Refining a minibinder against a DUF2262 domain-containing protein

The target was a DUF2262 domain-containing protein from Nostocales, possibly a single domain of it: MDLPIIKHEILGKLVYNAELDWYESQIVVDETPISLSFSIENNHEVESILARASDVVRYLKHYAKDAEEYAVRKLLELKNETWLDEDETFLTSEEFKNQIILEGLVFSPDGEVEFYYNDGNIFFGHCIILTMDKDNCFIGAMIAG

The starting design was a 65-residue, three-helix minibinder: NRSREEFIKFLEEFLDFIIEVLEKNPEKGEKFLKLFLKALKKFSGSPSSRLNFVKLFRKLEKEAR

The predicted pose of the binder on its target:
């Protein structure tokens, strides 16, 4: 199914990805590309999802800082207790934050936003996924991949 | 390679999820399996192709609810 391209002033060129059944675009922040994914289930959701995404992207540095602090609170102990390699020493909070890299955002119709971080091999290639709710509070952290 | 071992474990978890869906709803499970196989055929070993698998799994988990 060929769905139309959507051009957006803030979010860029949104192109339908049939394999994942959603729209995607890309932005660049401080020379780092960040993928944007839009889980649109119904046409009437398009405006609200794009408005939500525009707001998050406009203040992304603030939310990414919050995401990184949340990731430390939820996942640093897991790294140091169960995910150390042989001969690896404990990571500090600062070392953890310095190694993870924001790669993507997924916007859902309910207003939730998933922040996908490259784990810097802290969890051996897993993605770090941090969920921000519709009120901009982080409510979940997990590793996947 | 620890990273490769962890990815294989993830693919096994993804397949286990698909099998559970197949048992409850064969038509939905077949759709999920086809999407999984399509993603696997395009898998290049790159970070972006691993990310696509993770995004797919998260999306299908939500769809199964």
């Amino acid at each position: 199914m060929d769905l139309p391209i959507i051009k957006h002033e803030i979010l860029g060129k949104l192109v339908y990805n049939a394999e994942l059944d959603w729209y995607e675009s890309q932005i660049v922040v401080d020379e780092t590309p960040i993928s944007l994914s839009f889980s649109i289930e119904n046409n009437h959701e398009v405006e609200s999802i794009l408005a939500r995404a525009s707001d998050v992207v406009r203040y992304l540095k603030h939310y990414a800082k919050d995401a990184e602090e949340y990731a430390v609170r939820k996942l640093l102990e897991l790294k140091n207790e169960t995910w150390l390699d042989e001969d690896e020493t404990f990571l500090t909070s600062e070392e953890f934050k310095n190694q993870i890299i924001l790669e993507g955002l997924v916007f859902s119709p309910d207003g939730e936003v998933e922040f996908y971080y490259n784990d810097g091999n802290i969890f051996f290639g897993h993605c770090i996924i941090l969920t921000m709710d519709k009120d901009n509070c982080f409510i979940g952290a997990m590793i996947a991949g | 390679n620890r990273s490769r071992e962890e990815f294989i474990k993830f693919l096994e978890e993804f397949l286990d999820f698909i099998i559970e869906v197949l048992e409850k709803n064969p038509e939905k499970g077949e759709k999920f399996l086809k999407l999984f196989l399509k993603a696997l055929k395009k898998f290049s070993g790159s970070p972006s192709s691993r990310l696509n698998f993770v995004k797919l799994f998260r999306k299908l988990e939500k769809e199964a609810r």

The site was a face of beta strands bordered by loops. On the target, Trp22, Tyr116, Cys127, Ile129, Met142 and Ala144 offered packing surfaces, while Glu19, Asp21 and Glu114 supplied negative charge. The binder's third helix lay across the strands, its first helix reached target Phe124, His126 and Gly145, and its second passed target Glu19.

All structures and outcomes here were computed, not measured, with effects on binding inferred from how each modelled interface was rated. Every candidate carried substitutions in the binder and was compared with the parent, the best design up to that point.

Phe10 to Tyr, in the first helix, was predicted to boost binding. Phenylalanine had rested on target Gly145, and tyrosine reached Ala144 as well. The hydroxyl-bearing ring may have covered these small residues better, although binder Ser3 and Glu6 lost contacts nearby. This candidate became the parent.

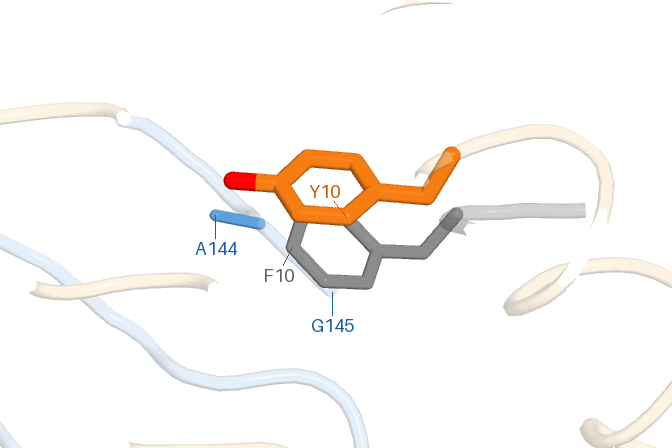
Phe10 to Tyr beside target Ala144 and Gly145, with the old side chain gray, the new one orange and target residues blue. In every panel, a dashed line is a polar contact in that particular model; some don't hold up in repeat predictions, and the text doesn't count them.

Val54 to Lys, Lys59 to Glu and Glu63 to Ile, all in the third helix, together underperformed severely in silico. No reliable bound arrangement emerged. In the parent, Val54 had touched target Ala144, Lys59 had packed on target Trp22 and formed a salt bridge with Asp21, and Glu63 had sat near target acids. Burying a lysine or pointing a glutamate at Asp21 could each be costly, but the effects could not be separated.

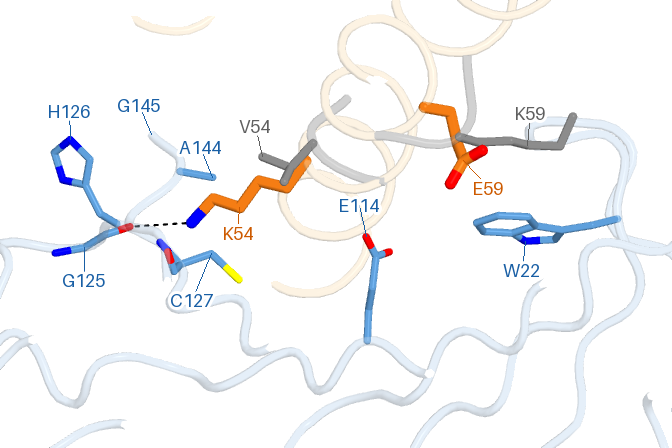
Val54 to Lys and Lys59 to Glu, with target residues including Trp22, Cys127 and Ala144.

Leu51 to Met, in the third helix, was predicted to be harmless but no improvement. Flexible methionine kept leucine's contact with target Tyr116 and extended to Glu103 and Cys127, while binder Arg58 lost touch with target Met142. The wider reach brought no net benefit, and the parent stayed.

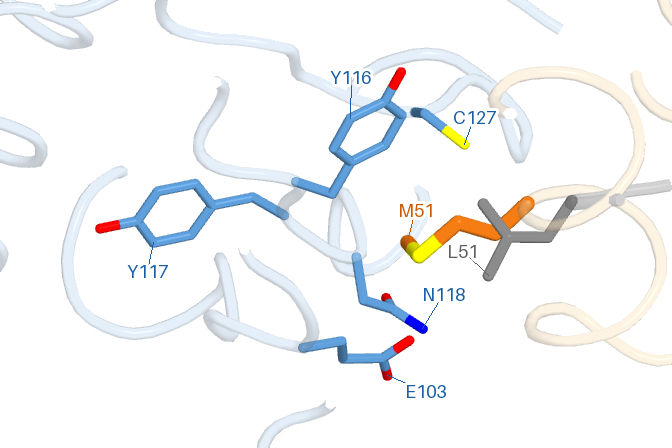
Leu51 to Met near target Glu103, Tyr116 and Cys127.

Arg4 to Glu, in the first helix, left predicted binding about the same. Neither side chain made lasting contact with the target, which probably explains why a charge reversal was tolerated. It was not kept.

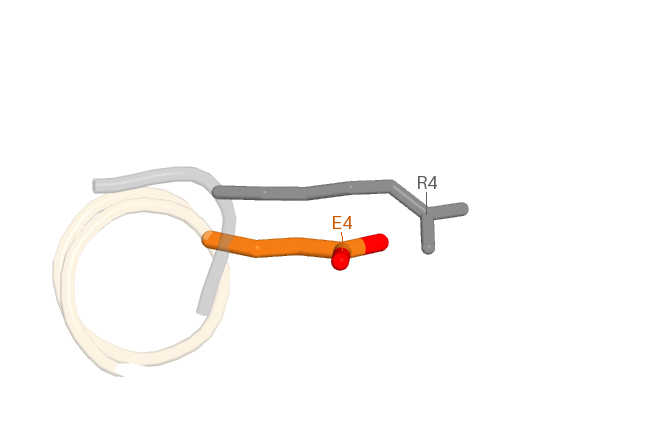
Arg4 to Glu, with no target residue close enough to be drawn.

Phe7 to Tyr made little difference to the calculation. The original ring had leaned on target Gly145, whereas tyrosine found no steady partner, suggesting that this contact contributed little. The substitution that had helped one turn along the helix did not help here, and Phe7 remained.

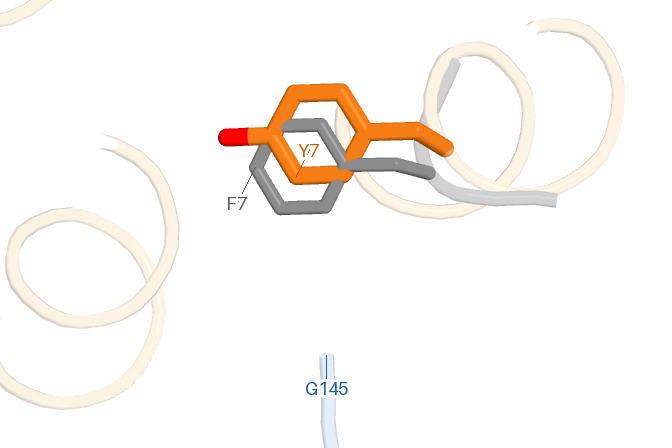
Phe7 to Tyr near target Gly145.

Glu6 to Asp, in the first helix, was favored by the calculation. Glutamate had only grazed target His126 and Gly145. Aspartate packed against His126 and hydrogen-bonded to it, and binder Arg2 gained contact with target Trp83. With the same charge on a shorter arm, the carboxylate was probably better placed for the histidine. The new parent carried Asp6 and Tyr10.

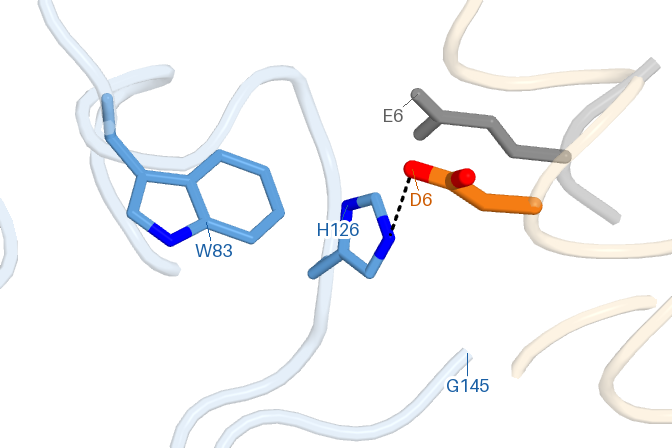
Glu6 to Asp with target Trp83, His126 and Gly145.

Leu51 to Arg performed on a par with the parent in silico. Arginine gave up leucine's packing on target Tyr116 for contact with Cys127 and a salt bridge to Glu103. The exchange may simply have been even, since a charge pair must repay the cost of shedding water. Leu51 was retained.

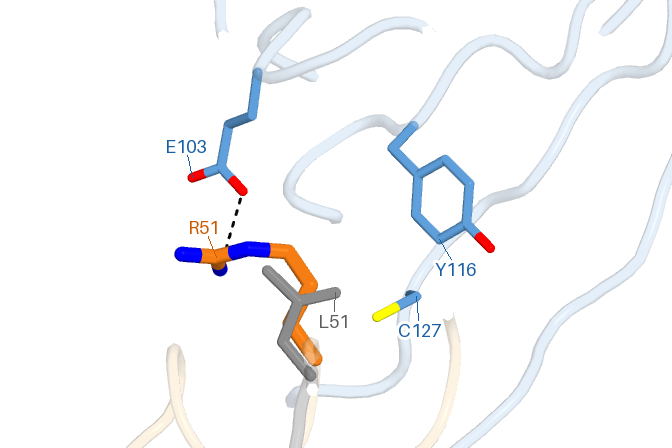
Leu51 to Arg with target Glu103, Tyr116 and Cys127.

Val54 to Ile, Leu56 to Val and Arg65 to Ser were jointly predicted to diminish binding sharply. Ile54 touched target Gly145 in addition to Ala144, and Val56 still met target Leu20. At the binder's tail, however, serine lost arginine's salt bridges to target Asp110 and Glu112, and binder Lys62 lost its bridge to target Glu114. Weaker charge pairing was a plausible cause, as were crowding at position 54 and valine's poor fit to helices. None was isolated, and the set was discarded.

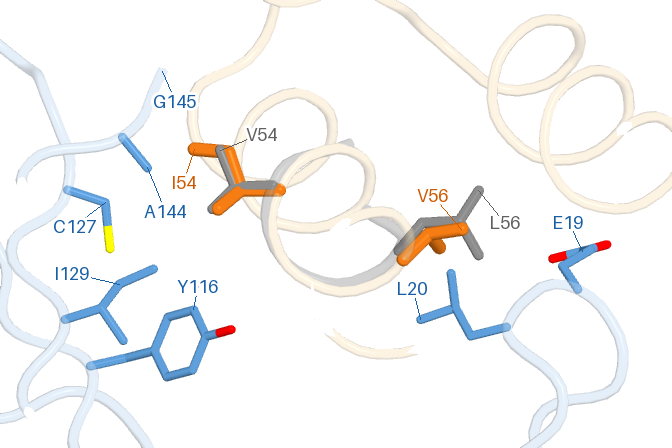
Val54 to Ile and Leu56 to Val, with target residues including Leu20, Ala144 and Gly145.

Lys42 to Ile, in the second helix, was disfavored by the calculation. Lysine had only brushed target Glu19 in this parent, and isoleucine packed against it. Elsewhere, some contacts formed, while binder Arg2, Phe7 and Lys55 parted from target Trp83, Gly145 and Leu20, respectively. These mixed shifts did not clearly explain the decline. The parent stood.

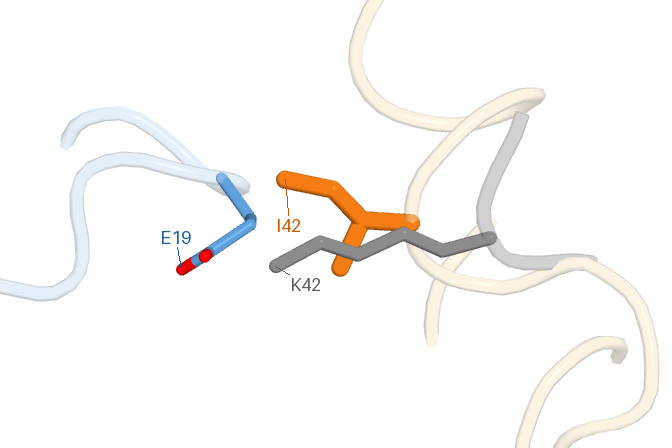
Lys42 to Ile beside target Glu19.

Lys42 to Ile, Pro47 to Arg and Leu51 to Arg, made together, outperformed the parent in silico. Ile42 again packed on target Glu19. Where proline had made no steady contact in the third helix, Arg47 lay against target Asn118 and formed a salt bridge with Asp119. Arg51 bridged to target Glu103, this time keeping the Tyr116 packing and also touching Cys127. Because Ile42 alone had been unfavorable and Arg51 alone neutral, Arg47 was a tempting explanation, but it was never tested singly and the substitutions may have depended on one another. All three entered the parent.

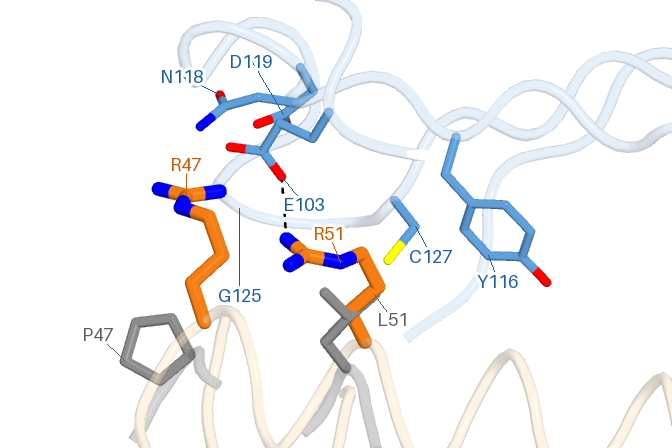
Pro47 to Arg and Leu51 to Arg, with target residues including Glu103, Tyr116, Asn118 and Asp119.

Arg4 to Asp was predicted to be neutral. Like glutamate before it, aspartate found no steady target partner, so this position again seemed indifferent to charge. The parent was unchanged.

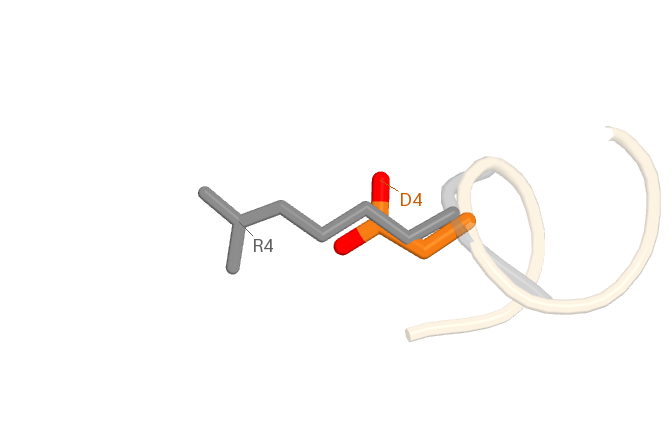
Arg4 to Asp, with no target residue near enough to appear.

Phe14 to Ile, in the first helix, was predicted to be very harmful. Neither residue made steady contact with the target, and the small shifts elsewhere did not account for the drop. One possibility was that the large ring supported the binder's own fold, holding the helices in position. Phe14 was kept.

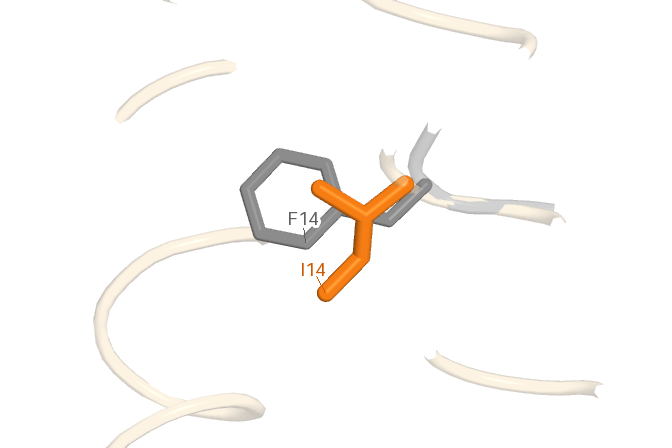
Phe14 to Ile, with no target residue within drawing range.

Phe7 to Leu, Leu35 to Met and Ile42 to Thr underperformed in silico as a group. Leu7 lost the contact with target Gly145. In the second helix, Met35 only skimmed the target loop where leucine had packed on Asp21, and Thr42 traded packing on target Glu19 for a hydrogen bond. Binder Lys38 also lost its packing on that glutamate. A looser fit along this edge may have outweighed the new bond, though no single substitution could be blamed. None was carried forward.

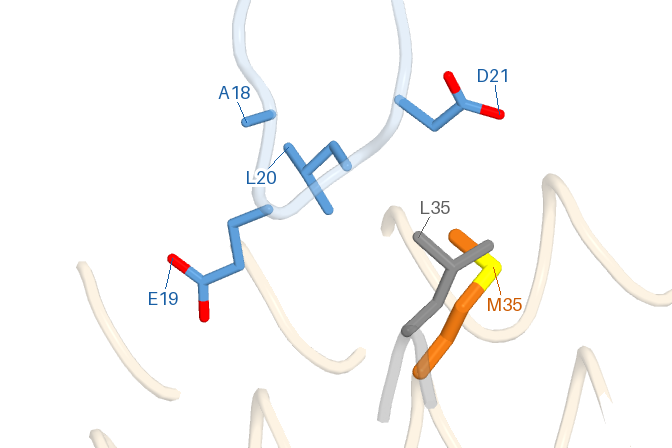
Leu35 to Met beside target Ala18, Glu19, Leu20 and Asp21.

Lys59 to Arg was predicted to diminish binding. Arginine preserved the salt bridge and backbone hydrogen bond to target Asp21 and the packing on Ser39. It also added a bond to the backbone of target Leu20 and packing on Asp21 and Trp22. Yet binder Arg51, Leu56 and Lys62 lost packing on target Glu103, Trp22 and Ser108, respectively. The bulkier group may have unsettled the helix as a whole, and lysine stayed.

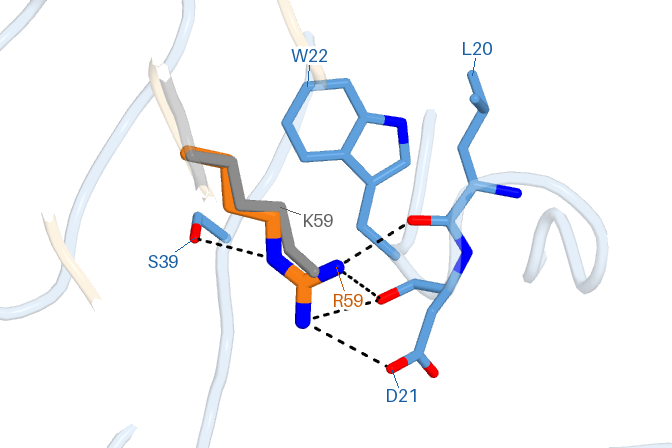
Lys59 to Arg with target Leu20, Asp21, Trp22 and Ser39.

Arg58 to Lys, in the third helix, was disfavored by the calculation. Lysine kept the salt bridge to target Glu114 and the contacts with Ile129 and Met142, but no longer packed against Glu114 itself. Binder Arg51 and Glu63 also lost some packing. Arginine's broad, flat tip probably filled this spot better, so it remained.

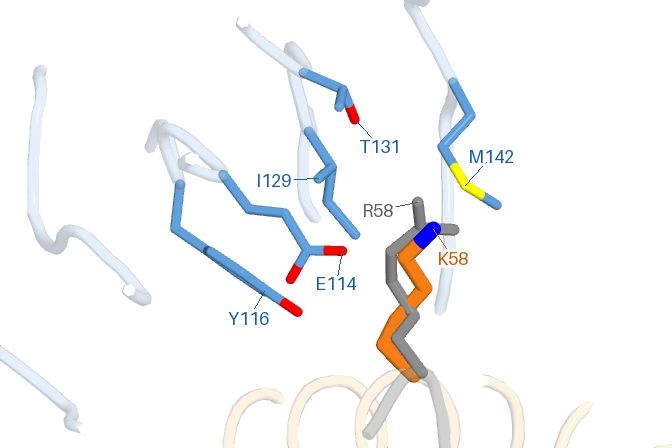
Arg58 to Lys with target residues including Glu114, Ile129 and Met142.

Lys31 to Arg, Lys38 to Met and Glu63 to Lys were predicted to be harmful in combination. In the second helix, Arg31 lost a faint contact with target Asp21, and Met38 kept the packing on target Glu19 without the positive charge. Lys63 replaced an acid lying close to target Asp21 and Glu41 and formed a salt bridge with Asp21. That looked attractive, but binder Leu56 and Lys62 lost packing on target Trp22 and Ser108. The individual effects remained unresolved, and the parent was retained.

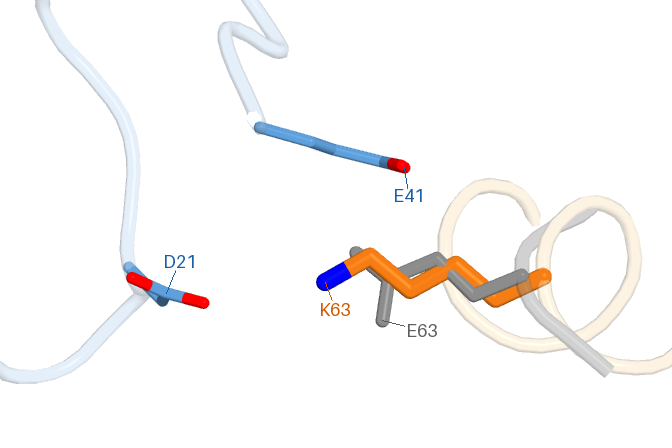
Glu63 to Lys near target Asp21 and Glu41.

The best design overall carried Glu6 to Asp, Phe10 to Tyr, Lys42 to Ile, Pro47 to Arg and Leu51 to Arg. It far outperformed the starting design in silico, and its interface was modelled with confidence.

Final sequence: NRSREDFIKYLEEFLDFIIEVLEKNPEKGEKFLKLFLKALKIFSGSRSSRRNFVKLFRKLEKEAR

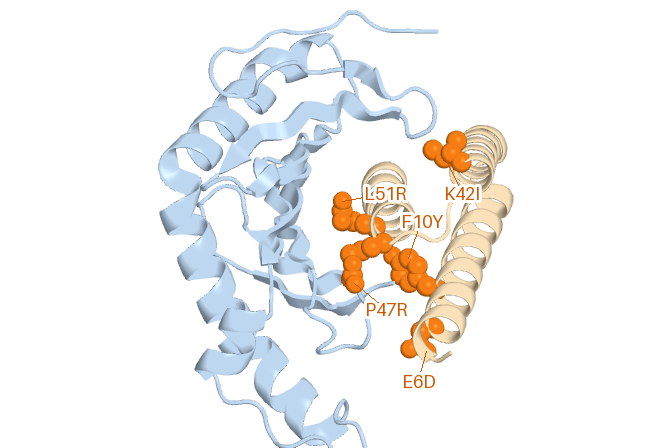
The final complex, with the target pale blue, the binder pale orange and side chains that differ from the start as orange spheres.

Overall, the predictions favored a third helix that laid positive side chains along the target's acids, with Arg58 at target Glu114, Lys59 at Asp21 and Lys62 at Asp110 and Glu112. Arg47 and Arg51 extended this pattern to target Asp119 and Glu103, although their benefit appeared only together with Ile42. In the middle, the compact Val54 sat on target Tyr116, Cys127 and Ala144, while binder Lys55 and Leu56 covered target Trp22. On the first helix, the calculations preferred a short acid at position 6 for target His126 and tyrosine at position 10 over target Ala144 and Gly145.

Binder positions 4 and 51 tolerated the alternatives tried. The predictions argued against swapping arginine and lysine at positions 58 and 59, and against replacing Phe14 with a smaller side chain, despite its lack of target contact. They also suggested caution with Val54 and Arg65, though these were changed only within unfavorable combinations. Above all, they favored side chains that fitted without costing contacts elsewhere, since an added salt bridge or hydrogen bond did not by itself ensure better predicted binding.